# Side-chain substitutions in a nanobody against a SmpA/OmlA lipoprotein

The target was a lipoprotein SmpA/OmlA domain-containing protein from unclassified Elusimicrobiota.

Target sequence: MKTFFKLSAFFILLSGAAGCITVGREFSTSTIPGIIIGTTTMNEIRGTYGEPYRKGIDDGDLTWTYVRYRISVFSGNYTRDLYIKFDKAGVVRSYSYNTSFPDEEVSVKP

Starting nanobody, numbered sequentially along the chain: QVQLVESGGGLVQAGGSLRLSCAASGSLSSNSLMGWYRQAPGKQRELVAAINRLDIKPYADSVKGRFTLSRDNAKNTVYLQMNSLKPEDTAVYYCNVKQSGSYWGQGTQVTVSS

Predicted structure:
Amino acid sequence: MKTFFKLSAFFILLSGAAGCITVGREFSTSTIPGIIIGTTTMNEIRGTYGEPYRKGIDDGDLTWTYVRYRISVFSGNYTRDLYIKFDKAGVVRSYSYNTSFPDEEVSVKP
Amino acid sequence: QVQLVESGGGLVQAGGSLRLSCAASGSLSSNSLMGWYRQAPGKQRELVAAINRLDIKPYADSVKGRFTLSRDNAKNTVYLQMNSLKPEDTAVYYCNVKQSGSYWGQGTQVTVSS
């Protein structure tokens, strides 16, 4: 067990400071395949992802939006958004997940 | 792969308004981030405002309440409405699209005189 080498944290800190704007907060992305259309409820979504960044209405359906943006002049943009529509009973009718994270584009498969 | 054409820059008095346009052509992805950056002489380029496909619009603190970003999806065009302009807003304004890569326009000059 030799993972106590703390130098890796310094590399991350050095790369993150200037010119970045962040929006929203981190939310779990590994749980997204577990959202079941017609089954997963609003309460379950709130339990997994917390309060949404934005609530709205789309074609009469309530919507919740979860976002995390990191926008930088120097590096690529890192964006995640999860958009969920609920029926009148508070059950997921549809959702979409979009990511510009390079690692997630590989791991987010149809 | 993406081409960007800016317009709408010019000279304006302090307190005045300008509207910048940026038309994008080519292959835009569903997760693209479109926006405006600016660079004043001797300064680093900075984010002004950006918009994603869900209309989430981060603004720089220096422009909040004065600048409004909007989009016409049918034309792949973003607009920056700049109100209550200040001499400090003088800069070259660049349109940007970020997706798998980053694409920049040539820039449009905005000059705000006192």
């Amino acid at each position: 067990m030799k993972t106590f080498f703390k130098l890796s944290a310094f590399f991350i800190l050095l790369s993150g400071a200037a010119g970045c704007i962040t929006v929203g907060r981190e939310f779990s992305t590994s749980t997204i395949p577990g959202i079941i259309i017609g089954t997963t409820t609003m309460n379950e979504i709130r339990g997994t992802y917390g309060e949404p960044y934005r609530k709205g209405i789309d074609d009469g359906d309530l919507t919740w939006t979860y976002v995390r943006y990191r926008i930088s002049v120097f590096s690529g943009n890192y964006t995640r958004d999860l958009y969920i529509k609920f029926d009148k009973a508070g059950v997921v009718r549809s959702y979409s997940y979009n990511t510009s994270f390079p690692d997630e584009e590989v791991s987010v498969k149809p | 792969q993406v081409q960007l054409v800016e317009s709408g820059g010019g000279l304006v008095q302090a307190g005045g308004s300008l509207r910048l346009s940026c038309a994008a052509s080519g292959s835009l992805s569903s997760n693209s981030l479109m926006g405006w950056y600016r660079q004043a002489p001797g300064k680093q380029r900075e984010l002004v405002a950006a918009i994603n496909r869900l209309d989430i619009k981060p603004y720089a603190d220096s422009v909040k309440g004065r600048f409004t970003l909007s989009r016409d999806n049918a034309k792949n065009t973003v607009y920056l409405q700049m109100n209550s302009l200040k001499p400090e807003d003088t800069a070259v304004y660049y349109c940007n699209v970020k997706q798998s890569g980053s694409y920049w326009g040539q820039g449009t000059q905005v000059t705000v005189s006192s």

All structures and binding effects described here came from computation rather than experiment.

## Trial 1: L54→F

The starting nanobody served as the reference. Its CDR2 residue L54 lay against target D81 and Y83 and made a backbone hydrogen bond to target R54. With phenylalanine, predicted affinity was lower. No reliable bound structure emerged to explain why.

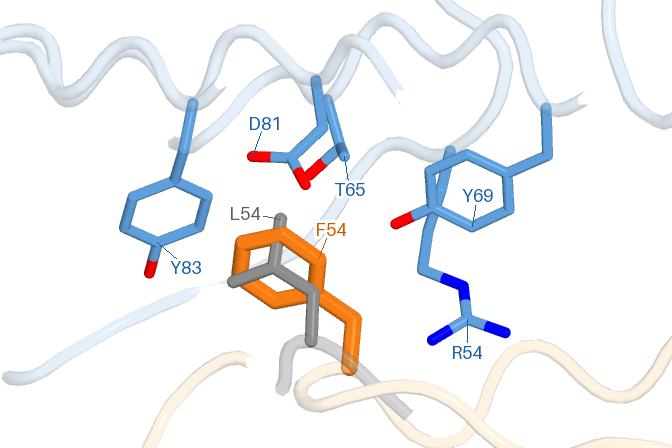
L54→F near target R54, D81 and Y83, with the old side chain gray, the new one orange and target residues blue. Only one of the repeated predictions is pictured each time, with dashes for its possible hydrogen bonds; the text counts only contacts that most of the models share.

## Trial 2: P58→L

Binder P58, in CDR2, rested on target V23 and Y69. The leucine variant ranked worse. Its placement was uncertain, but simply keeping the position nonpolar appeared insufficient.

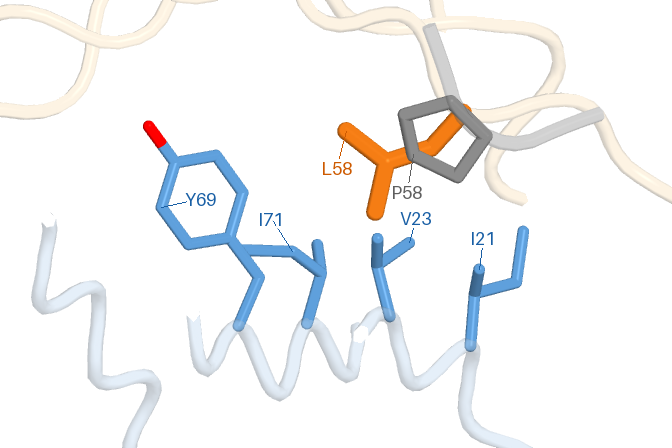
P58→L beside target I21, V23, Y69 and I71.

## Trial 3: S30→R/I56→L/P58→D

S30 in CDR1 grazed target N98. In CDR2, I56 contacted target Y53, V67 and Y69, while P58 met target V23 and Y69. The combination scored below the reference and could not be positioned confidently. A charge beside nonpolar residues may have been costly, although no substitution was isolated.

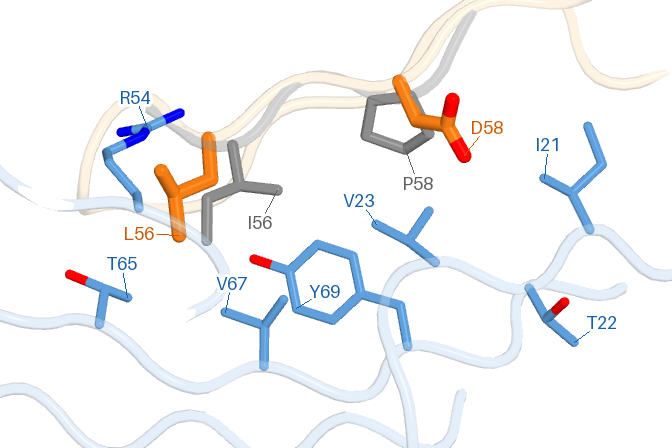
P58→D and I56→L overlaid on the earlier pose, near target V23, V67 and Y69.

## Trial 4: S30→A

Alanine removed the hydroxyl of binder S30, which had only marginal contact with target N98. Predicted affinity was essentially unchanged, and serine was retained. The hydroxyl seemed dispensable here, though the variant's binding geometry was unresolved.

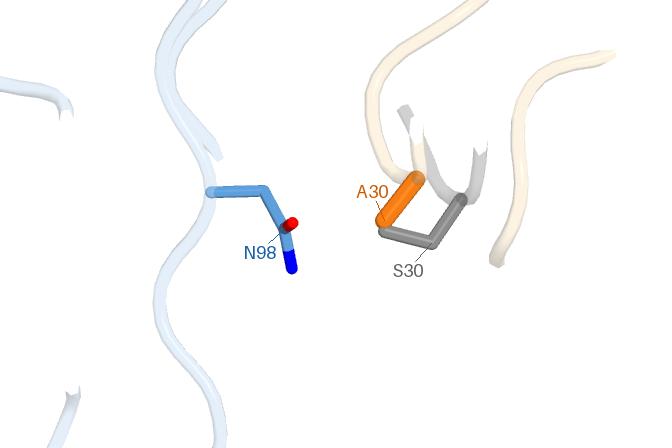
S30→A beside target N98.

## Trial 5: S30→K/D55→I/I56→Y

Binder S30 and D55 (CDR2) brushed target N98 and R54, respectively, while I56 sat against target Y53, V67 and Y69. The predicted effect was negative. Without a dependable structure, the added positive charge, lost carboxylate and larger ring could not be weighed separately.

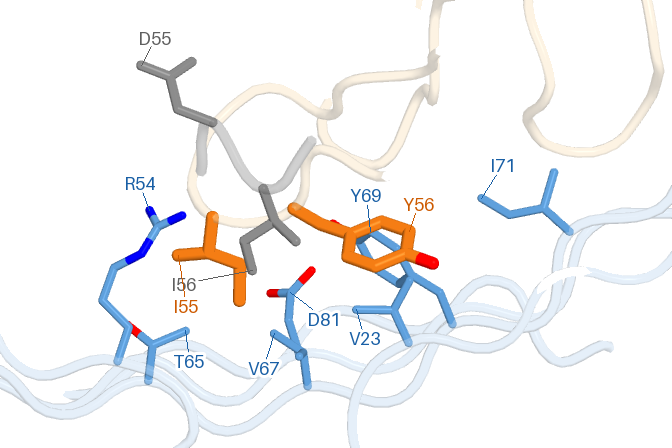
I56→Y and D55→I overlaid on the earlier pose, near target R54, V67 and Y69.

## Trial 6: P58→S

Small, polar serine replaced the binder proline lying against target V23 and Y69. The modelled interaction became weaker. No trustworthy placement was obtained, so lost nonpolar contact remained only a plausible cause.

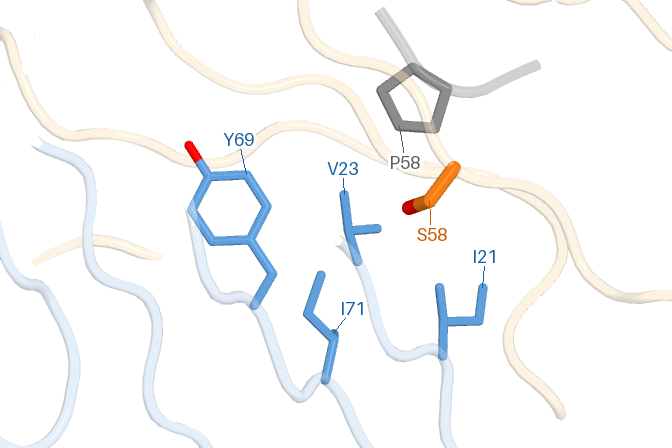
P58→S near target V23 and Y69.

## Trial 7: N31→Y

N31 in CDR1 touched target N98 and hydrogen-bonded to the backbone of target T99. Tyrosine ranked worse. The complex was poorly defined, but the bulky ring may have been hard to accommodate.

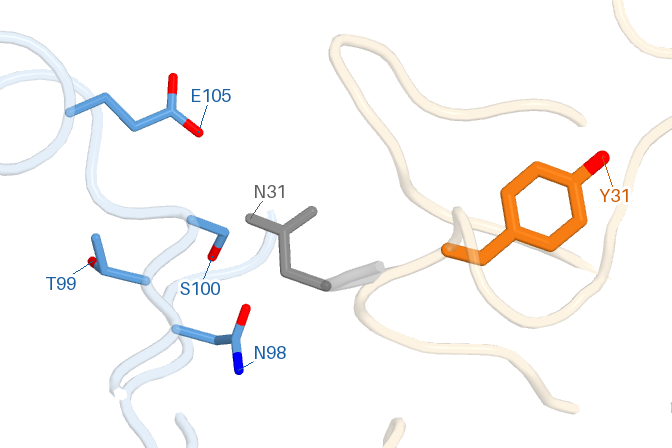
N31→Y overlaid on the earlier pose, near target N98, T99 and S100.

## Trial 8: N31→P

Proline replaced the same binder asparagine, next to target N98 and T99. Predicted affinity was lower, leaving the starting design as the reference. Proline may have distorted CDR1 by restricting its backbone, although no reliable structure supported this.

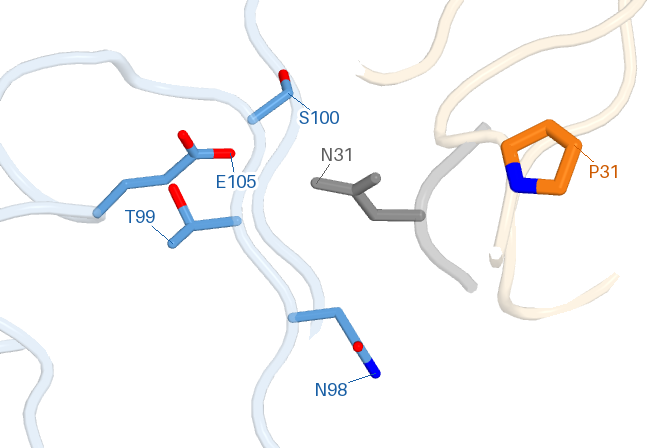
N31→P overlaid on the earlier pose, near target N98, T99 and S100.

## Trial 9: Q99→H

Binder Q99, in CDR3, had no persistent target contact. Histidine scored about level with the reference and was not kept. It only skimmed target S100, suggesting a peripheral position.

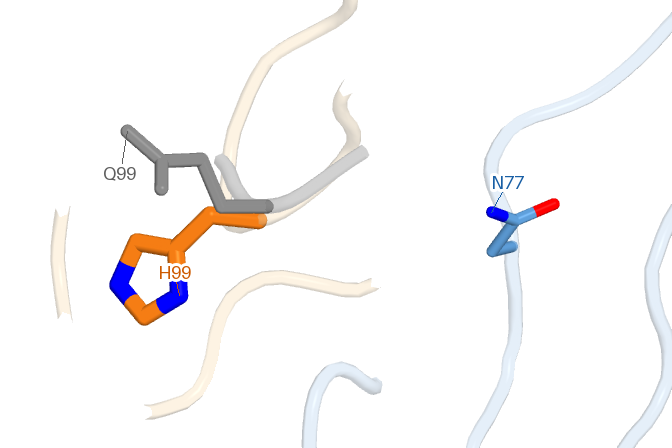
Q99→H shown with target N77.

## Trial 10: N52→F

N52 in CDR2 hydrogen-bonded to target Y69 and D81 and also leaned on that tyrosine. With phenylalanine, predicted affinity was far higher, and the variant became the reference.

The ring contacted target Y69, I71 and T79. Binder R53 gained a backbone hydrogen bond to target Y69, and K98 in CDR3 reached target I71, while binder L54 lost contact with target Y83. Burying nonpolar surface on the target's strands probably outweighed the asparagine's lost hydrogen bonds.

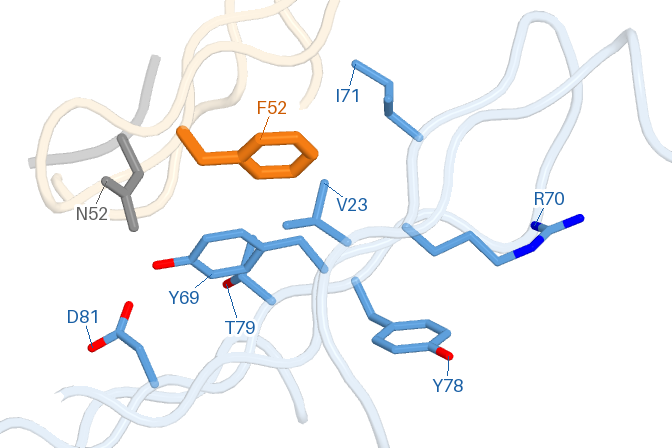
N52→F among target Y69, I71, T79 and D81.

## Trial 11: R53→L

Besides its backbone bond to target Y69, R53 in CDR2 formed a salt bridge with target D81 and touched target N98. Leucine scored far below the reference.

Only a glancing contact with target N98 remained. Binder L54 regained target Y83, but binder K98 lost target I71. Removal of the charge pair was a likely cause.

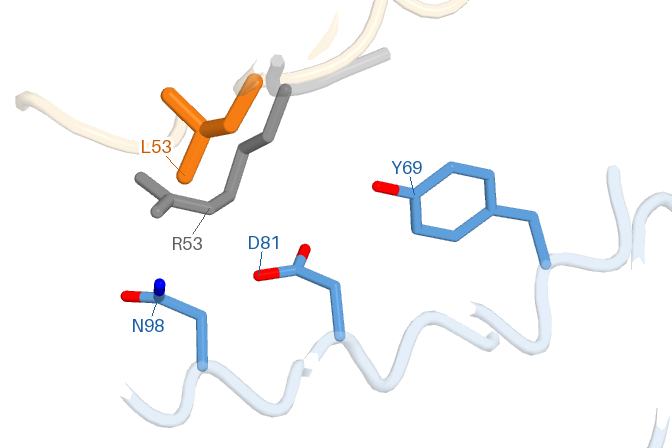
R53→L near target Y69, D81 and N98.

## Trial 12: L33→F

L33 in CDR1 nestled against target I71, N77 and T79. The predicted effect of phenylalanine was negative. Of those partners it kept only I71, suggesting that a rigid ring fitted this surface less well than an aliphatic chain.

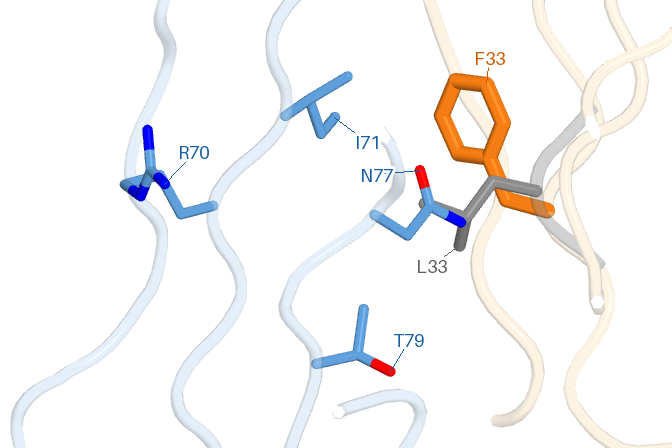
L33→F beside target I71, N77 and T79.

## Trial 13: F52→Y/D55→Q/Y59→F

Within CDR2, F52 covered target Y69, I71 and T79, D55 had no consistent partner, and Y59 lightly touched target I21. The variant ranked far worse and lacked a credible bound arrangement. A buried hydroxyl at position 52 might have been costly, but the other substitutions could also have contributed.

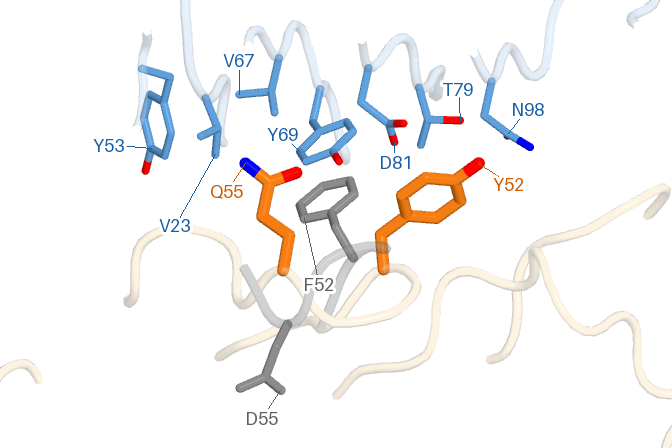
F52→Y and D55→Q overlaid on the earlier pose, near target Y53, Y69 and T79.

## Trial 14: N31→L

Binder N31 still hydrogen-bonded to the backbone of target T99. Leucine had a roughly neutral predicted effect and was not adopted. It made a backbone hydrogen bond to target N77 instead, while binder K98 lost contact with that residue. These changes may have balanced.

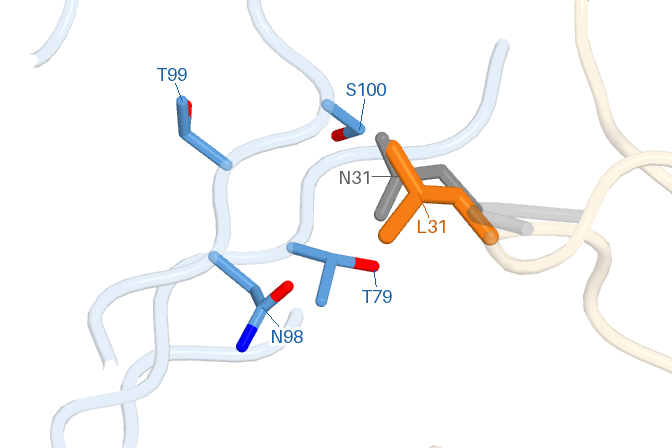
N31→L near target T79, N98, T99 and S100.

## Trial 15: R53→Y

Tyrosine replaced the binder arginine that engaged target Y69, D81 and N98. The modelled interaction became much weaker.

The tyrosine touched and hydrogen-bonded to target D81 and N98, and binder L54 recovered target Y83. Since neither neutral replacement matched arginine, positive charge opposite target D81 probably mattered more than contact alone.

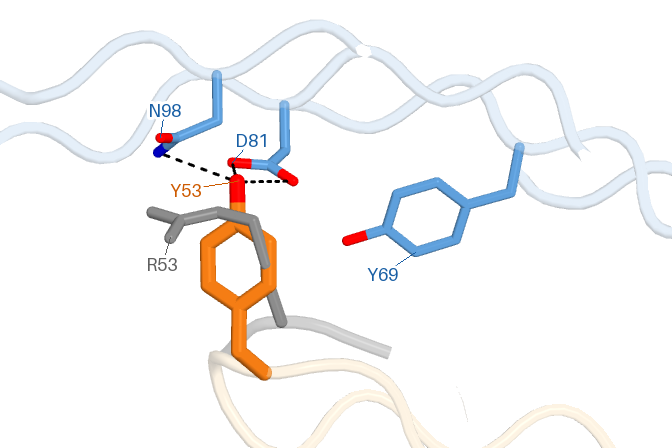
R53→Y near target Y69, D81 and N98.

## Trial 16: F52→W

Tryptophan enlarged the binder ring lying on target Y69, I71 and T79. Predicted affinity was far lower.

It retained target Y69 and T79 and hydrogen-bonded to target Y69 and D81, but both it and binder K98 lost target I71. Binder R53 also lost its backbone bond to target Y69, and binder I56 its contact with target R54. The indole was probably too large to preserve the surrounding fit.

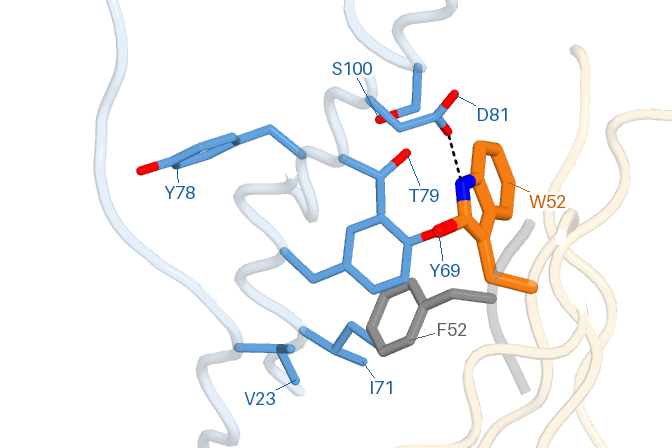
F52→W among target Y69, I71, T79 and D81.

## Trial 17: P58→W

In the reference, binder P58 now contacted target I21 and V23. Tryptophan ranked better and joined N52→F in a new reference.

It kept both partners. Binder F52 gained packing against target V23 and binder R53 against target Y69, although framework Y37 lost target V73. The broad ring may have covered this hydrophobic patch better than smaller residues, though leucine and serine had been tested only before N52→F.

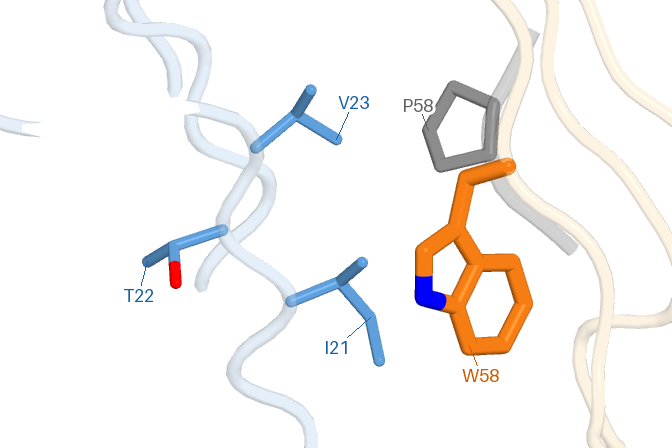
P58→W beside target I21, T22 and V23.

## Trial 18: F52→Y/R53→Y/L54→F

Binder F52 contacted target V23, Y69 and I71; binder R53 engaged target Y69, D81 and N98; and binder L54 met target R54 and D81. The triple substitution scored far below the reference. Its contacts could not be assigned reliably. Loss of the salt bridge was a reasonable suspect, given trial 15.

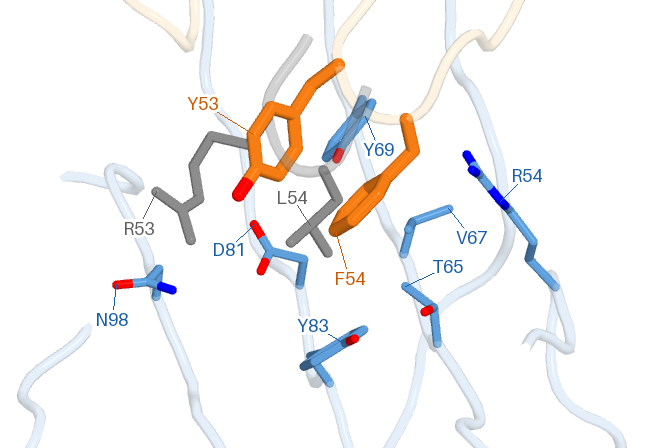
L54→F and R53→Y near target R54, Y69, D81, Y83 and N98.

## Trial 19: N31→T/L33→I/L54→F

Binder N31 hydrogen-bonded to target T79 and the T99 backbone and touched target S100. Binder L33 lay on target N77 and T79, while binder L54 contacted target D81 and made a backbone hydrogen bond to target R54. The modelled interaction became much stronger, and all three substitutions were kept.

T31 retained only the contact with target S100, and I33 met target I71 and T79. F54 preserved the backbone bond and spread across target T65, D81 and Y83. Binder S30 gained a hydrogen bond to target N98 and framework L47 reached target I71, whereas binder R53 lost its contacts with target Y69.

Improved packing was a likely explanation, but no single substitution could take the credit. L54→F alone had ranked worse in trial 1, so either its effect depended on its neighbours or the other substitutions outweighed its cost.

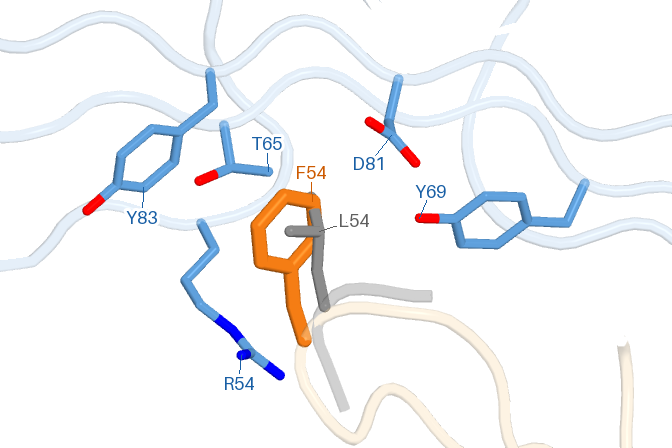
L54→F among target R54, T65, D81 and Y83.

## What the predictions favored

The best design carried N31→T/L33→I/N52→F/L54→F/P58→W. It ranked far better than the start and had a confidently predicted interface.

Final sequence: QVQLVESGGGLVQAGGSLRLSCAASGSLSSTSIMGWYRQAPGKQRELVAAIFRFDIKWYADSVKGRFTLSRDNAKNTVYLQMNSLKPEDTAVYYCNVKQSGSYWGQGTQVTVSS

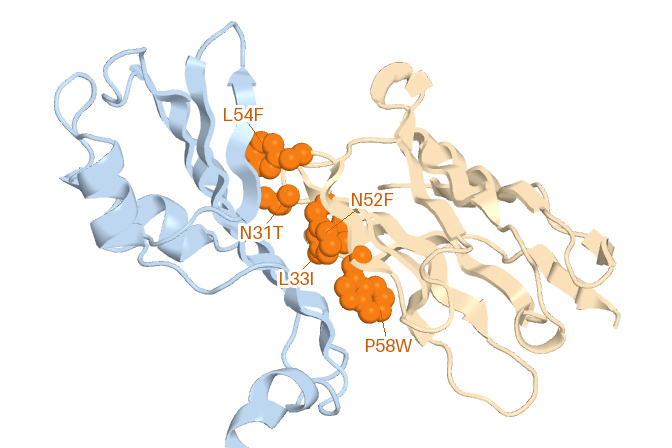
The final complex, with the target pale blue, the binder pale orange and side chains differing from the start as orange spheres.

The predictions favored a largely hydrophobic CDR2 laid across the target's strands, together with a salt bridge. The clearest preferences were phenylalanine at binder position 52 against target V23, Y69 and I71, arginine at 53 opposite target D81, and tryptophan at 58 over target I21 and V23. Aliphatic binder residues I33, L47 and I56, along with K98, extended the contact surface. Binder T31, I33 and F54 were supported only as a group.

The predictions disfavored neutral replacements at binder position 53, tryptophan at 52, phenylalanine at 33, tyrosine or proline at 31, and leucine or serine at 58. Tyrosine at 52 and replacements at 56 appeared only in unfavorable combinations, making them less certain cautions. Overall, matching shape and charge appeared to matter more to predicted affinity than adding hydrogen bonds or bulk.